# Binding an arginine-rich site on a thioesterase domain

A lone proline sits among arginines in a loop of the target, a 4-hydroxybenzoyl-CoA thioesterase domain protein from Parvibaculaceae. More arginines and a valine on nearby loops and strands fill out the site, which faces a 77-residue minibinder. Every structure and every effect on binding described here comes from computation, not experiment.

Target sequence: MTAPAWDHENPYVASFKVQDADIDAFGHVNNAVYVRWINDGAWEHSKSLGLDFEKYRELDSGVIVVRHEIDYKSSAMPGETALVATWISANDGRVRLSRRFQICDEATGRTLVRAHTNFAVIALTSGRPRRMPQEFIEGYPVMWPAD

Starting binder: SVKVFYLDLERADVRDIPDEILEYLNDNHGIDKDDYEVEAGENTLDLFDKADPDGDPVVLMLDWDDDAGKYKATLIN

Predicted complex (target, then binder):
Amino acid sequence: MTAPAWDHENPYVASFKVQDADIDAFGHVNNAVYVRWINDGAWEHSKSLGLDFEKYRELDSGVIVVRHEIDYKSSAMPGETALVATWISANDGRVRLSRRFQICDEATGRTLVRAHTNFAVIALTSGRPRRMPQEFIEGYPVMWPAD
Amino acid sequence: SVKVFYLDLERADVRDIPDEILEYLNDNHGIDKDDYEVEAGENTLDLFDKADPDGDPVVLMLDWDDDAGKYKATLIN
Repeated sequence: MTAPAWDHENPYVASFKVQDADIDAFGHVNNAVYVRWINDGAWEHSKSLGLDFEKYRELDSGVIVVRHEIDYKSSAMPGETALVATWISANDGRVRLSRRFQICDEATGRTLVRAHTNFAVIALTSGRPRRMPQEFIEGYPVMWPAD
Repeated sequence: SVKVFYLDLERADVRDIPDEILEYLNDNHGIDKDDYEVEAGENTLDLFDKADPDGDPVVLMLDWDDDAGKYKATLIN
């Protein structure tokens, strides 16, 4: 099985199998499931970079989603495996972080979703925007710049 | 503090119209743009106090409300 033709080089890729519980009454993967996969894939990538929840807590810093823009191209089917690719698309070194995503079906390589997410850095103790720590500046390098 | 209000401006990329929004903030929320370094995104303004360069930003987020025909603004100060 060859890798999908990703839109850009060097993604972080996470894998999620479609579960029976993911299927809505119409026989399609519920649109909210793709959002969950996006969030989980972003989190897996962050952990792989050494920016796990213990590090977030130590730094009193985390990220919240400000905006998702999601283009639904094709539905995932029962029994399929979704590959979620992500790239950091912006890091202003201050308060903003962004990601691009592409979700493909593992077996066929077809694109299911393209997405872009804007985050803000917050203090975990207050929930308010804060200056990102040096660890976020250095730990989230831009891999595929936003337009 | 968190303030939520409507902003009666034409829909636009905020990066193209930051001065209109900053004028509103000055007139209605006491935010003098000359005191801040301003970074604009498509739907956001981040304001960094020049007198406190390591301080946390003031953040404005804008969402177009189709029903109201206006921006719904969230100001976090």

At the start, the binder's E37, E39 and D46 pair with target arginines, while its F48, P57, V59 and I76 supply nonpolar contact. Edits are always to the binder, and each variant is made from and compared with the baseline, the best design so far.

## The strands and the loop facing R131

Do D54Q and V59W together damage binding? They do; predicted binding suffers, and the baseline stays. V59, on strand 4, rests against the target's P129, while loop residue D54 only grazes the target's R131. The variant cannot be placed reliably, so its contacts are unknown. Tryptophan may be too bulky for the valine's place, but the lost charge at 54 could also matter.

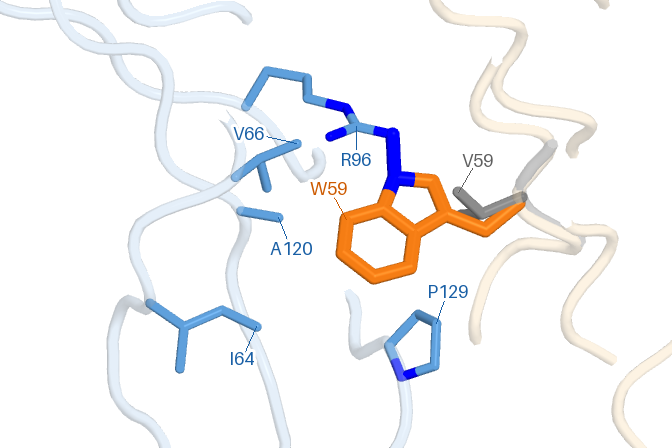
V59W near the target's V66, R96 and P129, with the old side chain gray, the new one orange and target residues blue. Only one of the repeated predictions is pictured each time, with dashes for its possible hydrogen bonds; the text counts only contacts that most of the models share.

Should I prioritize E37S with D54N? No; predicted binding falls. E37, on strand 2, forms a salt bridge with the target's R94, which a short, neutral serine cannot reproduce. No trustworthy pose emerges. Both edits remove negative charge facing a positive site, a plausible shared cost.

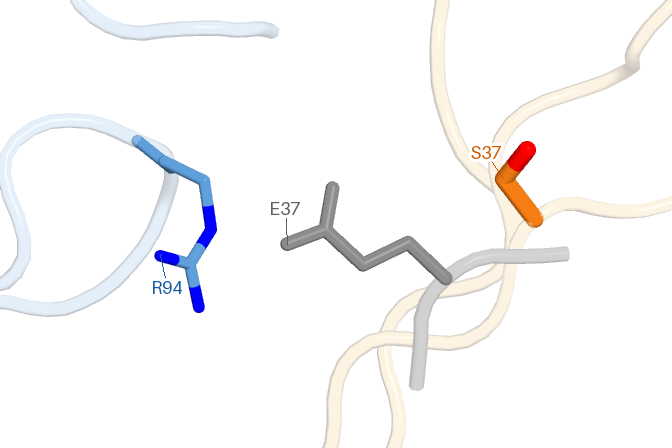
E37S beside the target's R94.

Is this binder improved by F48D and P53M? It appears not; modelled binding worsens. F48, on strand 3, lies against the target's R94 and R131, and the backbone of loop residue P53 hydrogen-bonds to R131. The new pose is uncertain. Aspartate lacks the broad face that a ring offers arginine, and methionine may loosen a loop that proline restrains.

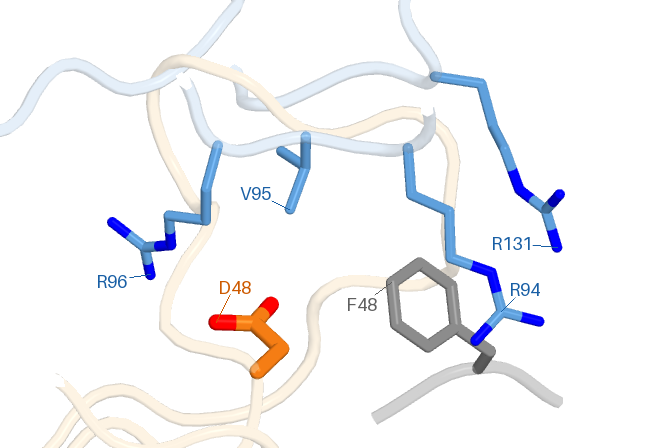
F48D, laid onto the earlier design's pose, near the target's R94, V95 and R131.

Does the pair S1R and D46S improve binding, or is it a liability? It is a predicted liability. D46, on strand 3, touches the target's V95 and forms a salt bridge with R96, despite lying near the like-charged D92. The binder's S1 just brushes the target's R128. Without a dependable pose the cause is open, though the edits remove an acid and bring a positive charge toward an arginine.

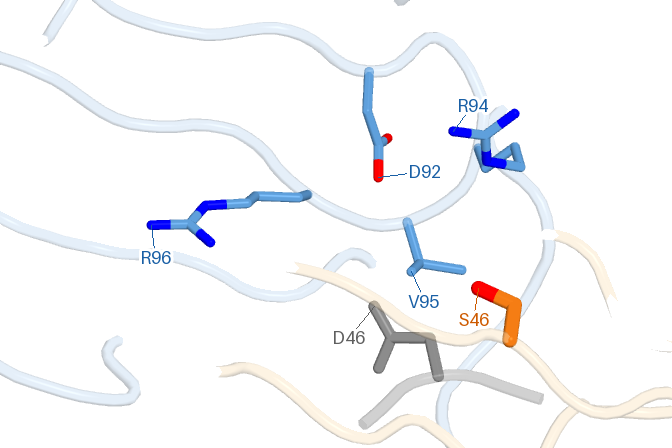
D46S among the target's D92, R94, V95 and R96.

Say whether E37H with D54Q hurts or helps binding. It hurts, by prediction, and leaves the binder's placement unclear. Histidine is mostly uncharged at neutral pH, so it is probably a poor substitute in E37's salt bridge with the target's R94. Glutamine also removes the acid near R131.

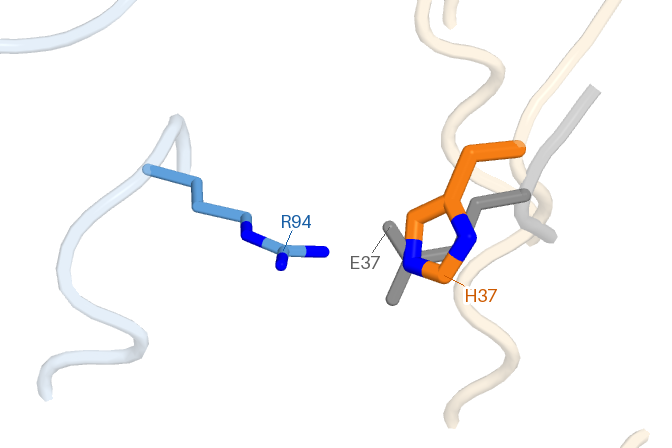
E37H beside the target's R94.

Assess whether E37Q with P57W damages binding. It does; computed binding suffers. Loop residue P57 nestles against the target's V95, P129 and R130, where tryptophan may not fit. Glutamine keeps the shape of E37 but not the charge that pairs with the target's R94. The pose is unresolved, and either edit could be responsible.

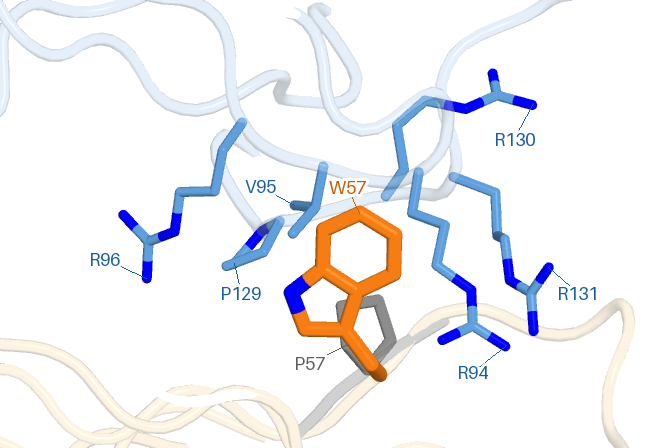
P57W, laid onto the earlier design's pose, near the target's V95, P129 and R130.

Are E37F and P53D worth prioritizing? No; binding is expected to fall, and the model settles on no reliable arrangement. The acid that pairs with the target's R94 goes, and a new one appears near R131. P53 reaches that arginine through its backbone, so loop shape may count for more there than charge.

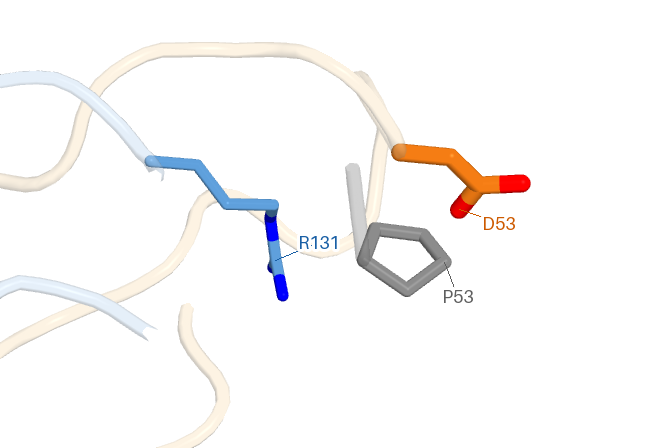
P53D beside the target's R131.

## Contacts along the target's arginine loops

Is the binder improved by D56F and D63E? It appears not; predicted binding worsens. Loop residue D56 leans on the target's R130 and hydrogen-bonds to the backbone of R131, a bond that a phenylalanine side chain cannot make. D63, on strand 4, has no consistent target contact. That makes position 56 the likelier cause, though the variant's pose is too uncertain to confirm it.

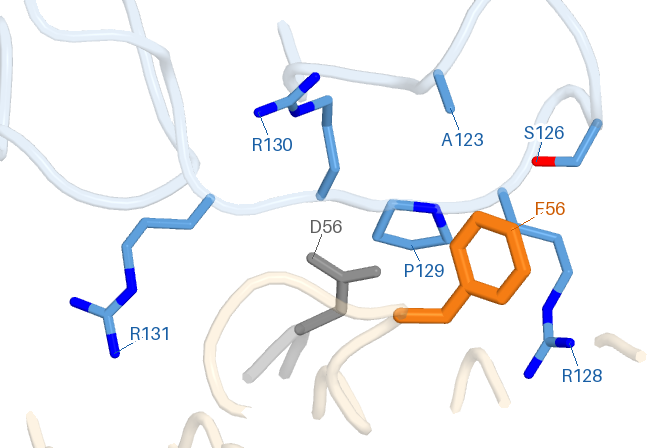
D56F near the target's P129, R130 and R131.

Do D54W and V59H improve binding, or are they a liability? The prediction makes them a liability, with no dependable placement. A large ring replaces the acid near the target's R131, and a polar ring replaces the valine against P129. Histidine may suit proline's nonpolar surface poorly, but the two effects cannot be separated.

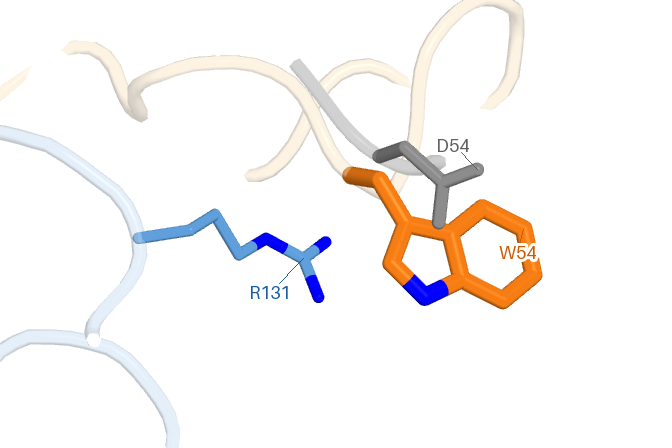
D54W, laid onto the earlier design's pose, beside the target's R131.

Does D56A hurt or help binding? It hurts in the model, and the pose becomes uncertain. As a lone edit, it shows that position 56 matters. Alanine offers less surface to the target's R130 and no side-chain hydrogen bond to R131. A compact polar group seems useful here, whether for touching the target or for shaping the binder's loop.

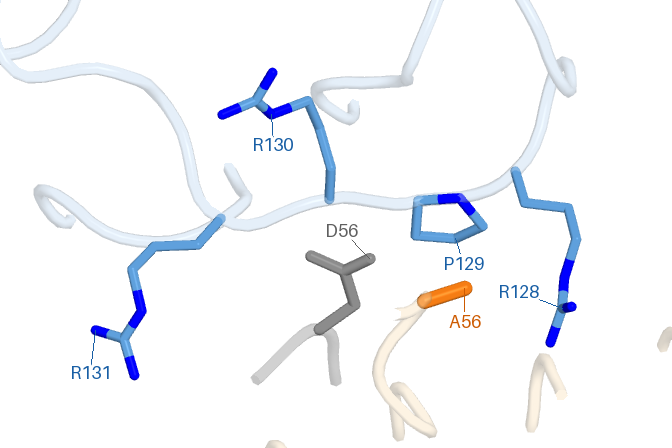
D56A alongside the target's residues R128 to R131.

Do E39R and P53T damage binding? They do; predicted binding suffers. E39, on strand 2, shares the target's R94 with E37, so reversing its charge probably turns attraction into repulsion. Threonine also removes the proline's restraint near the target's R131. No credible pose is available to distinguish these explanations.

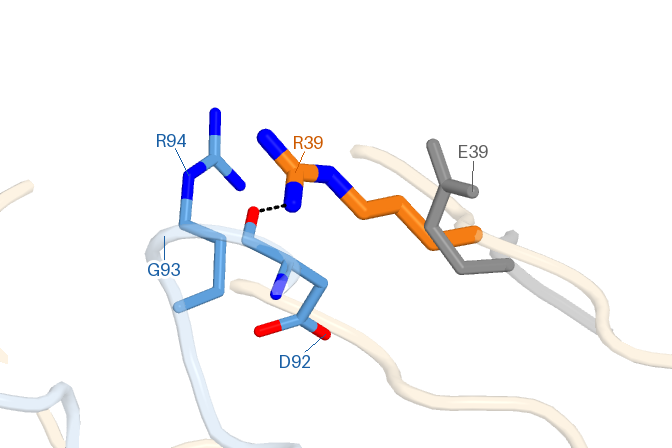
E39R near the target's D92, G93 and R94.

## The surface around P129 and R128

Should I prioritize V59I with I76V? No; computed binding falls, and the placement is unreliable. Both binder residues touch the target's P129, V59 from strand 4 and I76 from strand 5. One gains a carbon and the other loses one. Such mild edits are not well explained by the contacts, although the fit around the proline may be sensitive to shape.

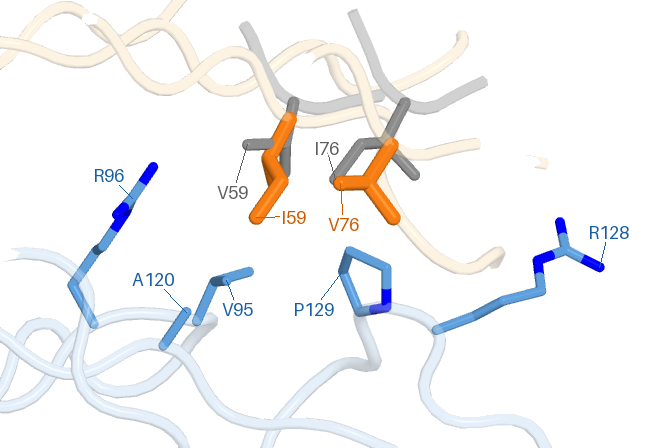
V59I and I76V near the target's V95, R128 and P129.

Is this binder improved by I76Y? It appears so; predicted binding rises, and the variant becomes the baseline. Isoleucine touches only the target's P129, whereas tyrosine lies against both P129 and R128. An aromatic face suits proline's ring and arginine's long side chain, and this broader coverage probably explains the gain. It comes even though the binder's P57 loses contact with P129.

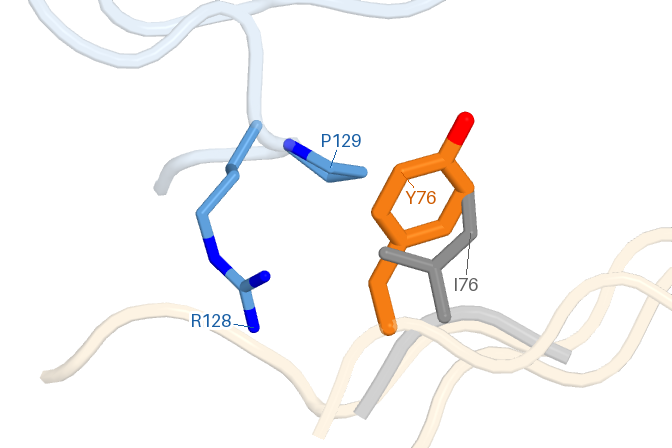
I76Y beside the target's R128 and P129.

Does P53A with D54W improve binding, or is it a liability? It is a large predicted liability, and no convincing pose remains. In the baseline, the backbone of P53 hydrogen-bonds to the target's R131 and D54 skims that arginine. Changing both neighbors may distort the loop. Every variant that replaces P53 has fared worse, but always with a second edit.

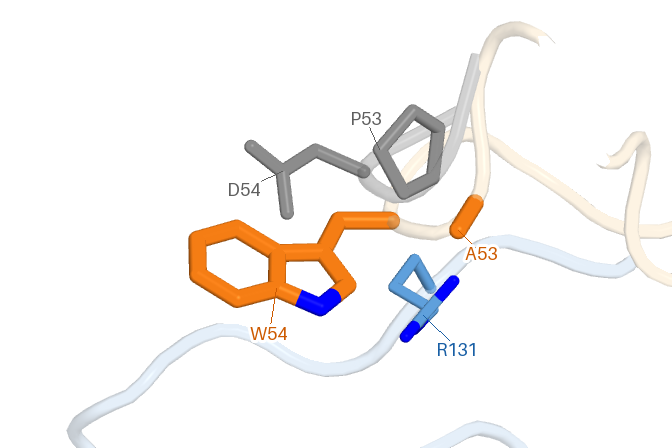
D54W and P53A, laid onto the earlier design's pose, beside the target's R131.

Say whether V2D with G55Q hurts or helps. Neither; predicted binding is about the same, and the edits are not kept. On strand 1, aspartate turns V2's glancing contact with the target's R128 into a salt bridge. Loop position 55 only grazes the target's R131 before and after, while the binder's P57 gains contact with it. An exposed salt bridge may barely repay the cost of displacing water, or the glutamine may offset it.

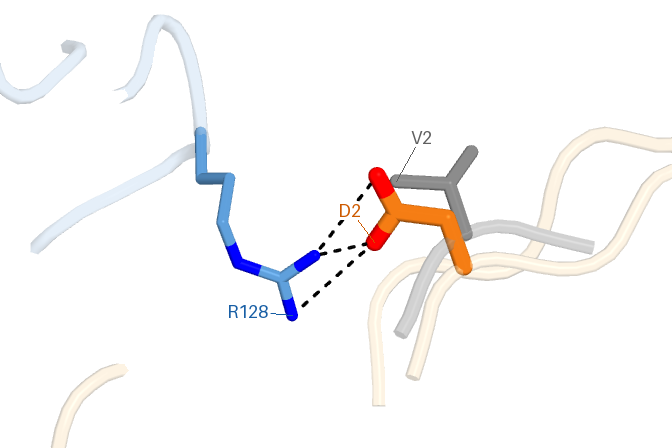
V2D beside the target's R128.

Assess whether N43D with Y76I damages binding. It does; modelled binding suffers. Loop residue N43 scarcely reaches the target's R67, and aspartate makes a salt bridge there. However, isoleucine at 76 gives up the target's R128 and keeps only P129, which the binder's P57 touches again. Since the opposite edit helps on its own, losing tyrosine probably outweighs any benefit of the new bridge.

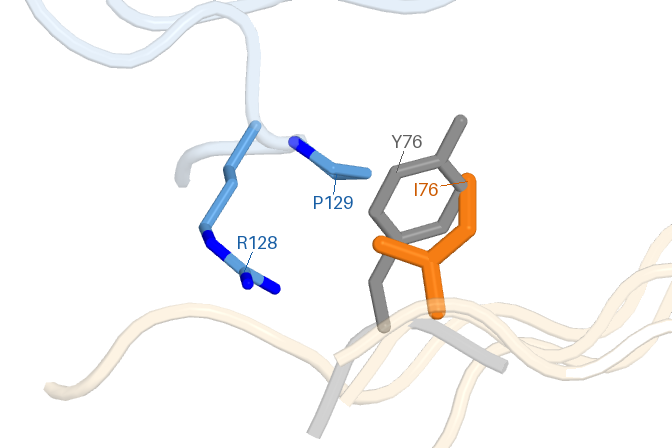
Y76I beside the target's R128 and P129.

Do E37W and Y76G deserve priority? No; predicted binding falls steeply, and the binder cannot be placed with confidence. Glycine leaves no side chain to cover the target's R128 and P129 and may weaken strand 5. Tryptophan removes the charge that pairs with the target's R94. Both may contribute, and Y76 stays in the baseline.

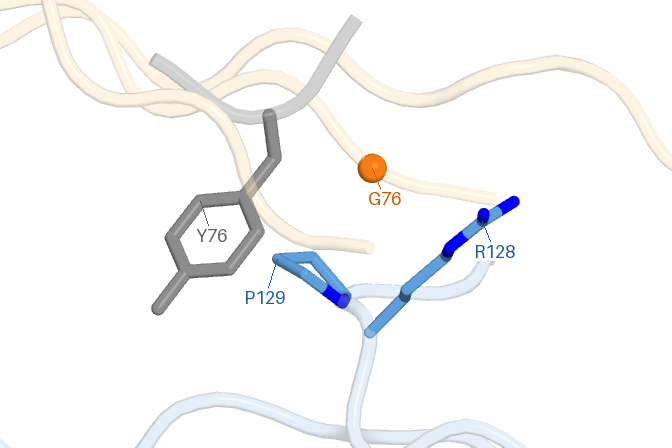
Y76G beside the target's R128 and P129.

## The binder loop opposite P129 to R131

Is the binder improved by D54E and D56N? It appears so; computed binding improves, and both edits enter the baseline. Position 54 goes from brushing the target's R131 to having no lasting contact. N56 only skims R130 and R131, without the aspartate's hydrogen bond. These weaker contacts do not explain the gain, but the whole pose shifts.

The binder's E37 trades its salt bridge with the target's R94 for one with R131, and E39 also pairs with R131 while lying against R94. The binder's D46 leaves V95, and its F48 leaves R94. The new arrangement probably accounts for the improvement, and neither edit can be credited alone. Unlike alanine or phenylalanine, asparagine keeps position 56 compact and polar.

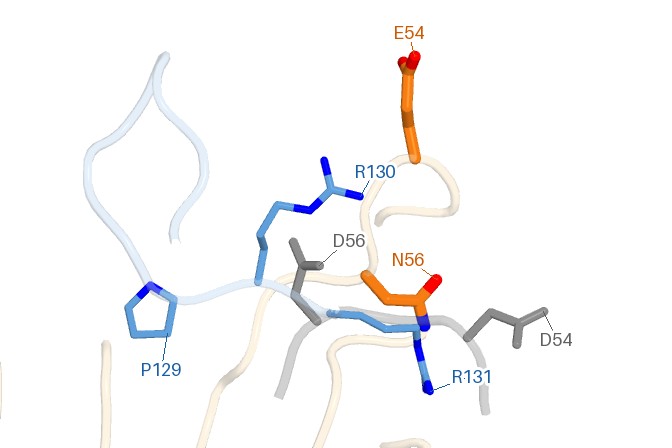
D56N and D54E near the target's P129, R130 and R131.

Do E10P and P57T improve binding, or are they a liability? They improve predicted binding, and both are kept. Loop position 10 has no steady target contact with either side chain. P57 by now only grazes the target's P129, and threonine makes no persistent contact.

The backbones of the binder's G55 and N56 gain hydrogen bonds to the target's R131. Meanwhile, E37 loses its bridge to R131 and the binder's V58 loses a backbone hydrogen bond with P129. Removing the proline may let the loop settle against R131, though an indirect effect of E10P cannot be excluded.

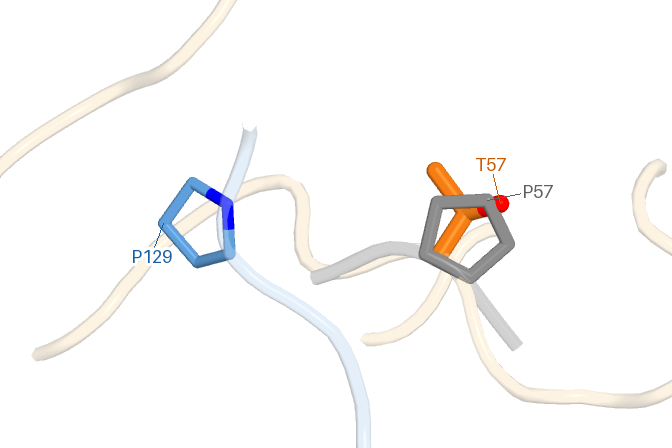
P57T near the target's P129.

## The whole interface

The best design carries E10P, D54E, D56N, P57T and I76Y. Its predicted binding is far better than that of the start, and its interface is modelled with confidence.

Final binder: SVKVFYLDLPRADVRDIPDEILEYLNDNHGIDKDDYEVEAGENTLDLFDKADPEGNTVVLMLDWDDDAGKYKATLYN

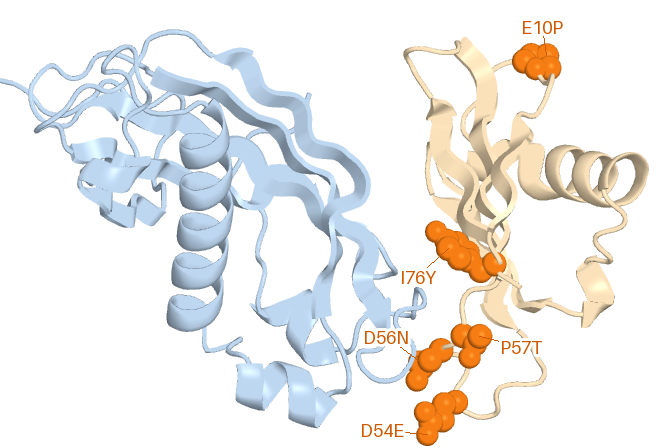
The final complex, with the target pale blue, the binder pale orange and side chains that differ from the start as orange spheres.

The predictions favor acids placed to meet the target's arginines. In the final model, the binder's E39 pairs with R131, D46 with R94 and R96, D63 with R96, and D67 with R67. The binder's T44 side chain hydrogen-bonds to R94, and the backbones of L62 and N77 bond to R96 and R128, respectively.

They also favor nonpolar cover for the target's V95 and P129. The binder's F48 lies against V95 and R131, M61 against V95, R96 and P129, and V58 against P129 and R130. Tyrosine at 76, which ends up touching P129, is the only gain traced to a single edit. Opposite the target's R131, the preferred loop has a compact polar residue at 56 and presents the backbones of G55 and N56 for hydrogen bonding.

The predictions argue against alanine or phenylalanine at binder position 56 and against giving up Y76. On weaker evidence from paired edits, they discourage removing the acids at 37, 39 and 46, replacing F48, P53 or V59, and putting tryptophan at 54 or 57. An added salt bridge at the rim does not by itself promise better predicted binding.